The starting design is a 122-residue nanobody (VHH) set against a DUF1488 domain-containing protein from Paraburkholderia aspalathi. It has no reliable placement on the target, so it offers no contacts to build on. All structures here are computed, and each effect reflects how a predicted interface is rated rather than any measurement.

Target sequence: MEIVFPTPDAVSFEDGHAVFDAIVDGEPVNCLITEGALSAAALVDHIIPRKEAFSIGRSSIFEAVTRILKASPGVPVVLTWADLTMASVSAS

Starting nanobody: QVQLVESGGGVVQAGGSLRLSCAASGSTISKDRMAWYRQAPGNVRRLVAAISADGRTTNYEDSVRGRFTISRDNAENTVSLQMNSLKPEDTAIYYCNVISIDYDRRRLYSSWGQGTQVTVSS

Predicted starting complex, target first:
């Protein structure tokens, strides 16, 4: 399975979420990163802009999305706070 | 399950305009994110324009910014793409996409149309 993530300028910030496409074996798969997931990925104790939170948490976000896509290929992804906190514990 | 049908494609001279329309049936799209994608021969399908679920945010691929305008009509259950100043490199199959978020089930539902061809001749 080949997964290609977007460059930063291809990530849209809408309604408090981040939205982008992961290209999975040449096909776009819609991904939505909830406001809670952005906060969890950024690991900060204060309010910051969504673009900044995504930038800080980018590796954690893409790692979690990769795990979900490997488990459910081609299925649109919603990433929540729980996916970053609970899944991290389970993966270890 | 929502079904999407694109229309408005065709052949146009460079510098011309087209308006694509995407009609949704089977469910309302008033709370959904809508997008247009395109796929040129030999390339992956890529985002062209998107309008957020609440209609307040639009996003455009750099190459179409200022030339294309995405809009939605919730009363008609449609999304449109006004394409101005068309160039030969805009030649592609254009696809409509809808994303519905089910926060209770933590699921994203995505649907695609079958596509409409746009050909821009020089």
């Amino acid at each position: 399975m080949e997964i290609v993530f977007p460059t930063p300028d291809a990530v849209s910030f809408e309604d408090g979420h981040a939205v982008f496409d992961a290209i999975v074996d040449g096909e776009p798969v819609n991904c939505l990163i909830t406001e809670g997931a952005l906060s969890a990925a950024a690991l900060v104790d204060h309010i910051i802009p969504r673009k900044e939170a995504f930038s800080i948490g980018r590796s954690s976000i893409f790692e979690a999305v990769t795990r979900i896509l490997k488990a459910s290929p081609g299925v649109p992804v919603v990433l929540t706070w729980a996916d970053l906190t609970m899944a991290s514990v389970s993966a270890s | 399950q929502v079904q999407l049908v694109e229309s408005g494609g065709g052949v146009v001279q460079a510098g011309g305009s087209l308006r694509l329309s995407c009609a949704a049936s089977g469910s309302t799209i008033s709370k959904d994110r809508m997008a247009w994608y395109r796929q040129a021969p030999g390339n992956v399908r890529r985002l062209v324009a998107a309008i957020s679920a609440d209609g307040r945010t639009t996003n455009y691929e750099d190459s179409v910014r200022g030339r294309f305008t995405i809009s939605r009509d919730n009363a008609e259950n449609t999304v449109s793409l006004q394409m101005n100043s068309l160039k030969p490199e805009d030649t592609a199959i254009y696809y409509c996409n809808v994303i519905s978020i089910d926060y209770d089930r933590r699921r994203l539902y995505s649907s695609w149309g079958q596509g409409t061809q746009v050909t821009v001749s020089s």

Residues are numbered sequentially along each chain, not by an antibody scheme. Each candidate is made from, and compared with, the best design so far, called the parent.

## Candidate 1: S52K

The replacement S52K, in CDR2, is predicted to be damaging. It swaps a small hydroxyl side chain for a long, positive one. Neither parent nor candidate settles on the target, so contacts cannot explain the decline. Ser52 stays.

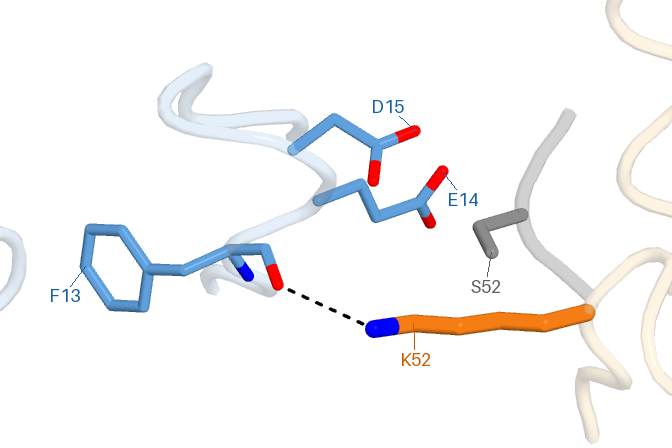
S52K near target Phe13, Glu14 and Asp15, with the old side chain in gray, the new one in orange and target residues in blue. The close-ups each come from a single predicted structure, whose polar contacts are dashed; the text counts only contacts that most of the models share.

## Candidate 2: R107S

In CDR3, R107S is predicted to make little difference. Removing this large, positive side chain leaves the nanobody's placement as uncertain as before, and the parent is kept.

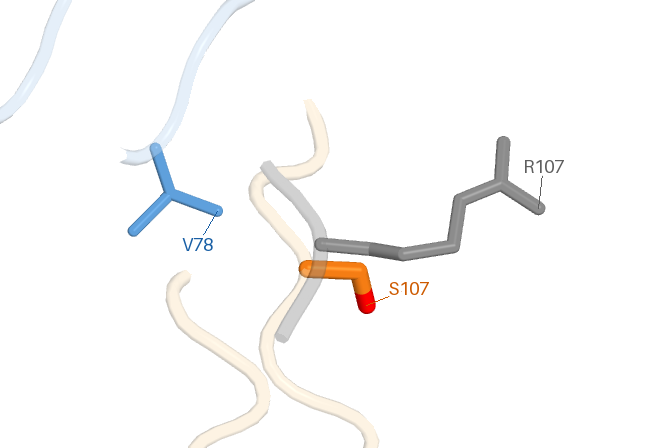
R107S with target Val78.

## Candidate 3: D54S

With D54S, in CDR2, the modelled interface improves greatly. The nanobody now takes a defined position, with Ser54 hydrogen bonding to target Asp15 through both backbone and side chain. The likely reason is that an aspartate here would repel Asp15, whereas serine is neutral and can donate a hydrogen bond. This candidate becomes the parent.

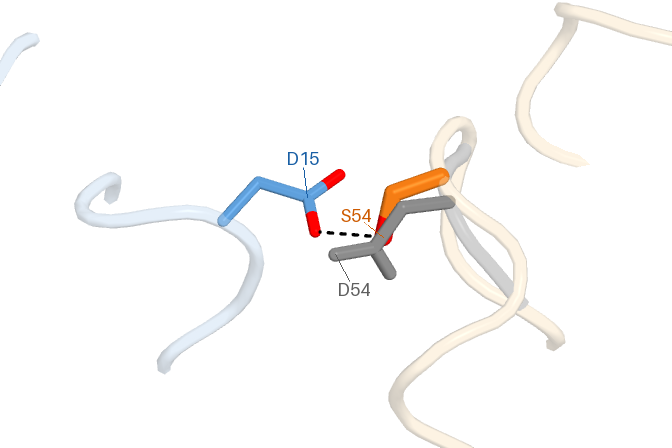
D54S with target Asp15.

## Candidate 4: R33Y and N59S

Together, R33Y in CDR1 and N59S in CDR2 are computed to be strongly unfavorable. In the parent, Arg33 forms a salt bridge with target Glu14 and lies against Glu14 and Val19, while Asn59 grazes target Ser12. The candidate docks differently, with Tyr33 against target Val78 and Thr80, and Ser59 just reaching Trp81 and Ala82. Losing the charge pair could release the original arrangement, though either replacement may contribute. Neither is kept.

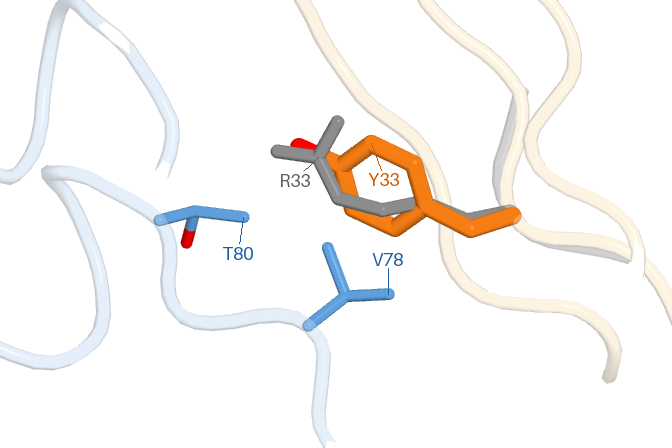
R33Y with target Val78 and Thr80, the old binder laid onto the new pose.

## Candidate 5: N97Q and I99L

The CDR3 pair N97Q and I99L is predicted to improve binding. Asn97 only skims target Asn30, but Gln97, longer by a methylene, hydrogen bonds to it. Leu99 rests against Asn30 as Ile99 does.

Framework Tyr37 also gains contact with target Pro28. In exchange, Arg33 leaves target Val19, Tyr103 loses a hydrogen bond to target His17, and Leu108 leaves target Val77. Glutamine's reach is a plausible source of the net gain, but its share cannot be separated from leucine's. Both replacements carry forward.

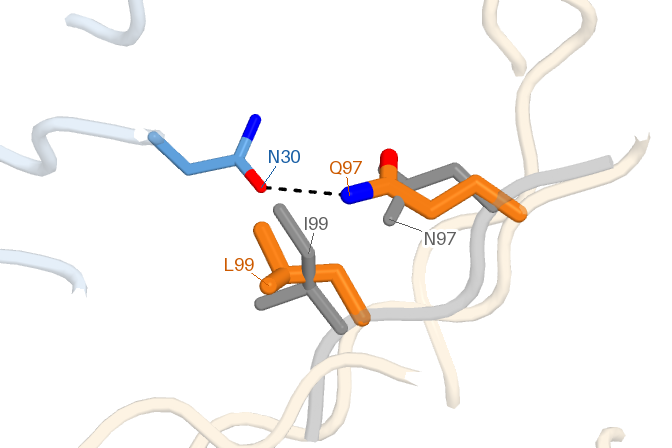
N97Q and I99L with target Asn30.

## Candidate 6: L108V and S110L

When L108V and S110L are made in CDR3, the modelled interface deteriorates sharply. Leu108 spans target Asn30, Leu32, Pro76 and Val78, whereas the shorter valine reaches only Pro76 and Val78. Leu110 sits against Pro76, where Ser110 lightly brushes Pro76 and Asn30, and framework Val44 loses target Ile23. The added bulk at 110 seems not to make up for thinner coverage at 108, and may itself be a burden. The parent stands.

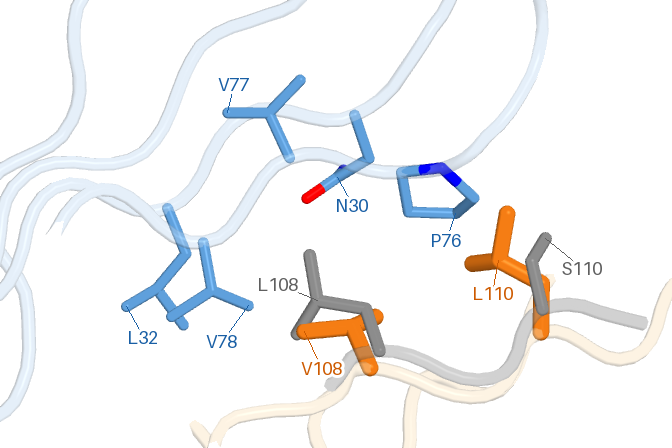
L108V and S110L with target Asn30, Leu32, Pro76, Val77 and Val78.

## Candidate 7: S54D and Y103S

Combining S54D in CDR2 with Y103S in CDR3 is predicted to impair binding severely. Asp54 gives up serine's hydrogen bonds to target Asp15 and puts a negative charge beside it. Ser103 makes no lasting contact where tyrosine leans on target His17, and Ser52 loses target Glu14. Repulsion fits the lesson of candidate 3, although the lost His17 contact may add to the cost. Both replacements are dropped.

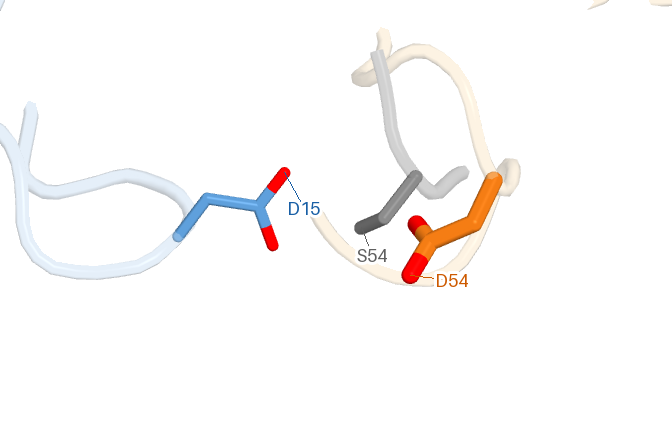
S54D with target Asp15.

## Candidate 8: R33Y and L99H

R33Y in CDR1, paired with L99H in CDR3, is predicted to be highly damaging. The parent's Arg33 pairs with target Glu14 and its Leu99 lies against target Asn30, but the candidate has no dependable placement. Tyrosine cannot supply the positive charge, and a histidine ring may fit poorly in leucine's place. The parent remains.

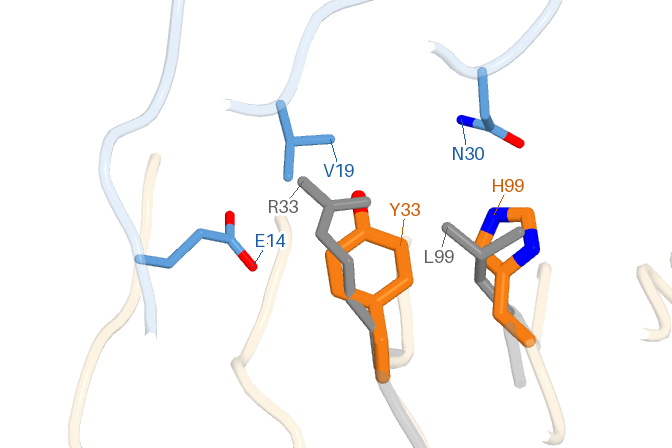
R33Y and L99H with target Glu14, Val19 and Asn30, the variant laid onto the parent's pose.

## Candidate 9: R33Y and Y103W

The modelled interface deteriorates greatly with R33Y in CDR1 and Y103W in CDR3. The nanobody again fails to settle, so neither the salt bridge to target Glu14 nor the contact with target His17 can be traced. Tryptophan's own effect is unknown. R33Y has now fared badly with three different partners, which points to the loss of arginine as the common cause. Neither replacement is retained.

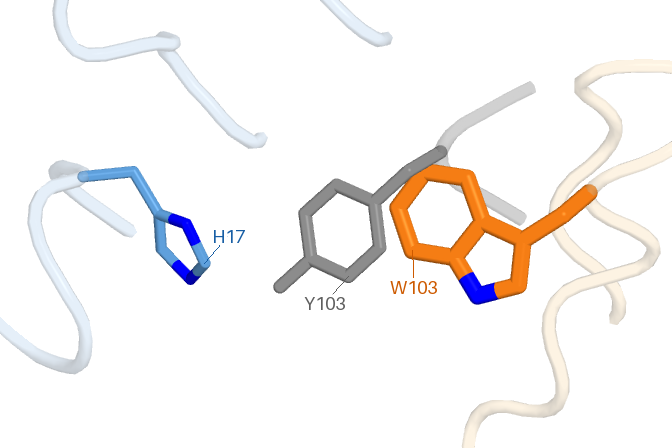
Y103W with target His17, the variant laid onto the parent's pose.

## Candidate 10: M34V and R106G

M34V in CDR1 and R106G in CDR3 are predicted to be tolerated, with no real gain. Neither methionine nor valine at 34 holds a contact with the target. Arg106 lies against target Thr80, while glycine only just reaches Val78, and Ser52 gains a hydrogen bond to target Asp15. Arginine seems dispensable at 106, unless that new bond masks its loss. The parent is unchanged.

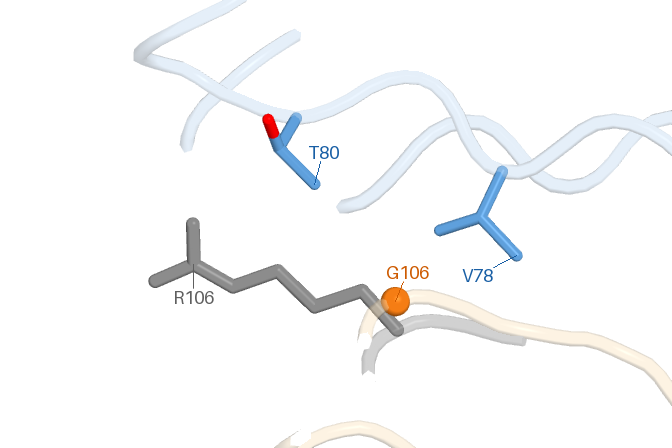
R106G with target Val78 and Thr80.

## Candidate 11: N59L

On its own, N59L in CDR2 is computed to be very unfavorable. Leucine keeps asparagine's contact with target Ser12 and adds Ala10, but the surroundings shift. Arg33 trades its close packing with target Glu14 for Val19, Val44 leaves target Ile23, and Ala53 loses its backbone hydrogen bond to target Asp15. The hydrophobic side chain appears to gain local contact at the expense of more useful interactions. Asn59 stays.

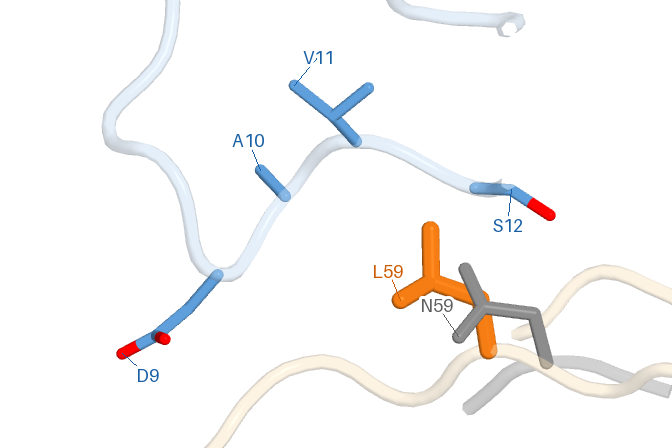
N59L with target Asp9, Ala10, Val11 and Ser12.

## Candidate 12: Q97N and R107L

The CDR3 replacements Q97N and R107L are predicted to impair binding. The shorter Asn97 loses the hydrogen bond to target Asn30, while leucine at 107, like arginine, hardly meets target Val78. Tyr37 loses target Pro28 and Thr57 loses target Glu14. Ser110 gains a hydrogen bond to Asn30 and Arg33 regains target Val19, apparently without compensating. Since little changes at 107, position 97 is the likelier cause. The parent holds.

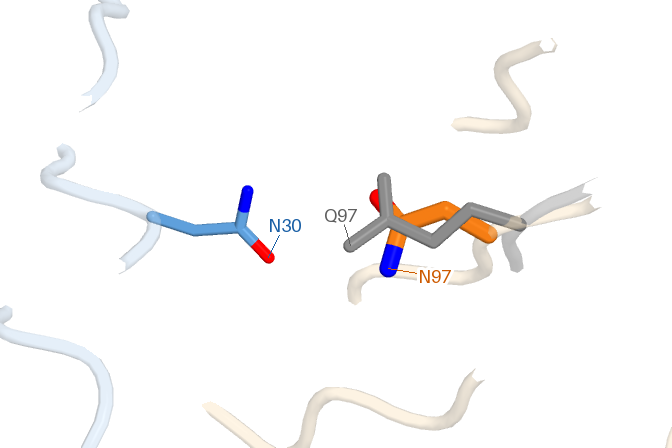
Q97N with target Asn30.

## Candidate 13: L99Q and S110P

With L99Q and S110P in CDR3, the modelled interface is about as good as before. Gln99 keeps leucine's contact with target Asn30 and adds a hydrogen bond, and Pro110 rests on target Pro76, which serine only grazes. Arg106 gains target Val78, while Arg33 fits less closely against target Glu14. Gains and losses may cancel, and an extra hydrogen bond evidently does not guarantee progress. Neither replacement is adopted.

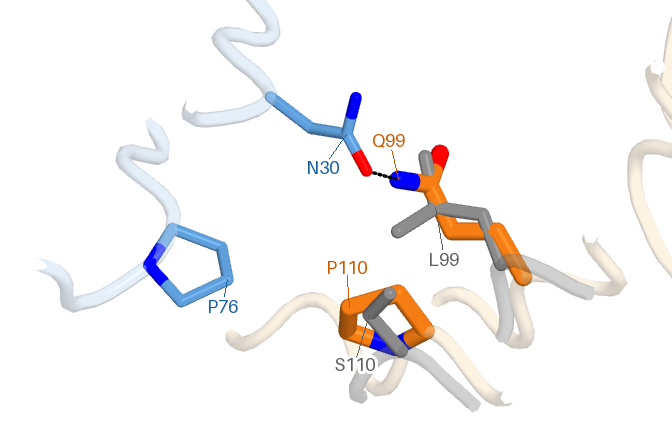
L99Q and S110P with target Asn30 and Pro76.

## Candidate 14: Y103L and R106H

Y103L and R106H, both in CDR3, are predicted to be advantageous. Leu103 preserves tyrosine's contact with target His17 using a smaller side chain. His106 covers target Val78 as well as the Thr80 that arginine reaches, while Thr57 loses target Glu14. A compact ring at 106 and a trimmer residue at 103 may seat the loop better, though neither can be credited alone. This candidate is the new parent.

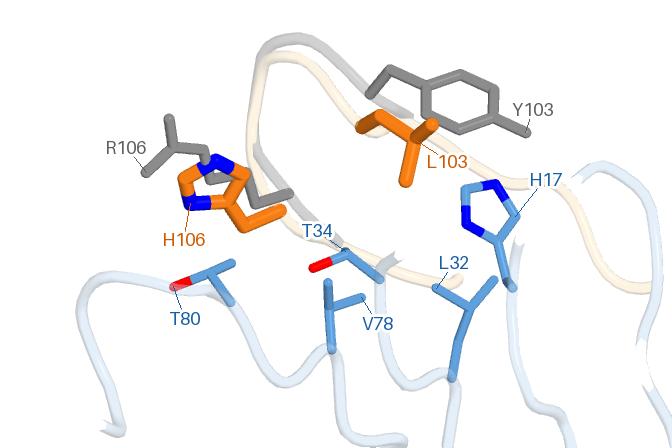
Y103L and R106H with target His17, Leu32, Thr34, Val78 and Thr80.

## Candidate 15: R33E

The single CDR1 replacement R33E is predicted to be severely damaging. Arginine's salt bridge to target Glu14 gives way to a probable clash of negative charges, and the nanobody no longer finds a consistent placement. Together with the tyrosine candidates, this suggests that the positive charge at 33 anchors the complex. Arg33 is kept.

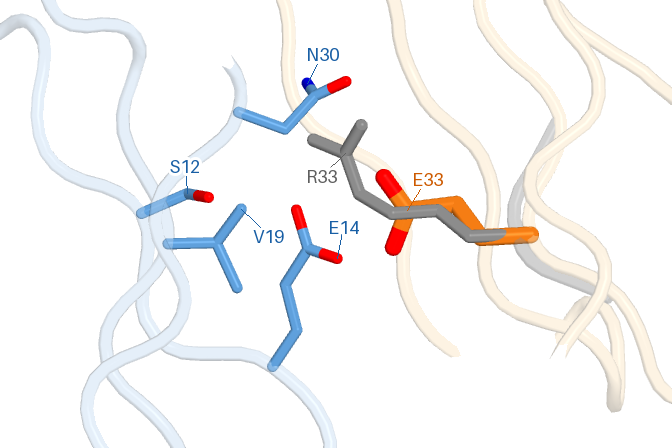
R33E with target Ser12, Glu14, Val19 and Asn30, the variant laid onto the parent's pose.

## Candidate 16: R107H

R107H, in CDR3, is computed to be essentially neutral. Histidine and arginine both make only glancing contact with target Val78, so this position probably lies at the rim of the interface. The parent continues with Arg107.

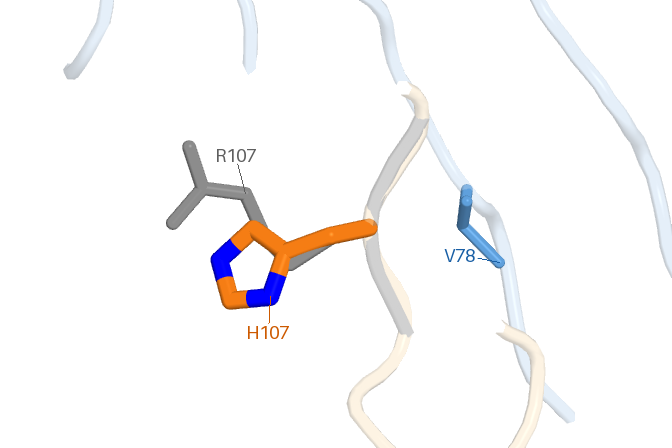
R107H with target Val78.

## Candidate 17: S54R and H106S

Predicted binding hardly changes with S54R in CDR2 and H106S in CDR3. Arg54 keeps the backbone hydrogen bond to target Asp15 and lies against that residue, but lacks serine's side-chain bond and forms no salt bridge. Ser106 retains target Val78 and loses Thr80. Position 54 can apparently take a long residue if the backbone bond survives, though the replacements could offset each other. Neither carries forward.

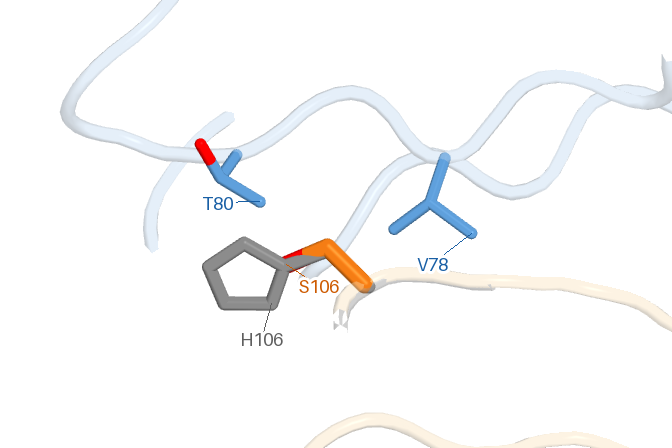
H106S with target Val78 and Thr80.

## Candidate 18: Q97N and L103Y

Returning to the starting CDR3 residues with Q97N and L103Y is computed to be unfavorable. Asn97 again falls short of hydrogen bonding to target Asn30, while Tyr103 contacts target His17 as leucine does. Tyr37, Asn59 and His106 lose target Pro28, Ser12 and Val78, respectively. Arg33 gains target Val19, Thr57 gains target Glu14, and Ser110 hydrogen bonds to Asn30. The resemblance to candidate 12 supports glutamine at 97, although tyrosine may share responsibility. The parent stays.

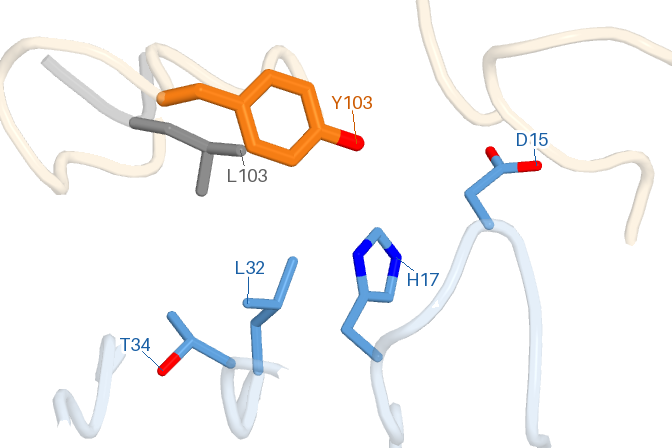
L103Y with target Asp15, His17, Leu32 and Thr34.

## Candidate 19: S54F and L103F

The modelled interface deteriorates with S54F in CDR2 and L103F in CDR3. Phe54 loses serine's hydrogen bonds and only brushes target Asp15, and neighboring Ala53 loses its backbone bond to Asp15 too. Phe103 maintains the contact with target His17. The bulky nonpolar ring at 54 probably unseats CDR2, but a cost at 103 cannot be excluded. Both replacements are discarded.

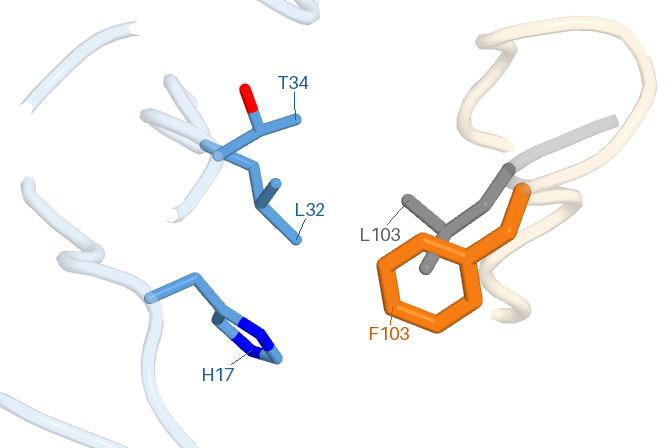
L103F with target His17, Leu32 and Thr34.

## What the target asks of a binder

The best design is candidate 14, which carries D54S, N97Q, I99L, Y103L and R106H. Its predicted interface is confident and greatly improved over the start.

Final nanobody: QVQLVESGGGVVQAGGSLRLSCAASGSTISKDRMAWYRQAPGNVRRLVAAISASGRTTNYEDSVRGRFTISRDNAENTVSLQMNSLKPEDTAIYYCQVLSIDLDRHRLYSSWGQGTQVTVSS

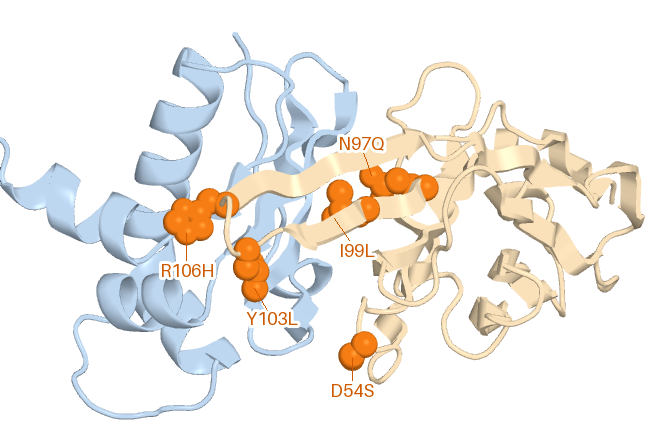
The final complex, with the target in pale blue, the binder in pale orange and side chains that differ from the start as orange spheres.

Above all, the predictions favor a binder that complements target Glu14 and Asp15. Arg33 supplies the salt bridge to Glu14, with Ser52 alongside. The backbone of Ala53 and Ser54, and the serine hydroxyl, hydrogen bond to Asp15. Asn59 is preferred to leucine beside target Ser12.

In CDR3, they favor glutamine at 97, long enough to hydrogen bond to target Asn30, and leucine or possibly glutamine at 99. Nonpolar side chains cover the neighboring surface: Ile101 on target Leu32, Leu103 on His17, and Leu108 across Asn30, Leu32, Pro76 and Val78. His106 meets target Val78 and Thr80, though positions 106 and 107 appear permissive.

The framework also contributes, through residues that no candidate varies. Tyr37 hydrogen bonds to target Asp21 and Asn30 and contacts Pro28, Val44 lies against target Ile23 and Gly26, and Arg45 forms a salt bridge with target Glu27. Binder Asp62 remains close to target Asp9, a possible repulsion that is untested.

The clearest predicted liabilities are an acidic residue at 33 or 54 and leucine at 59. Paired replacements also argue, less directly, against tyrosine at 33, phenylalanine at 54 and shorter side chains at 97, 103 or 108 that lose their target contacts. Added contact is of little predicted value when it disturbs the hold on target Glu14 and Asp15.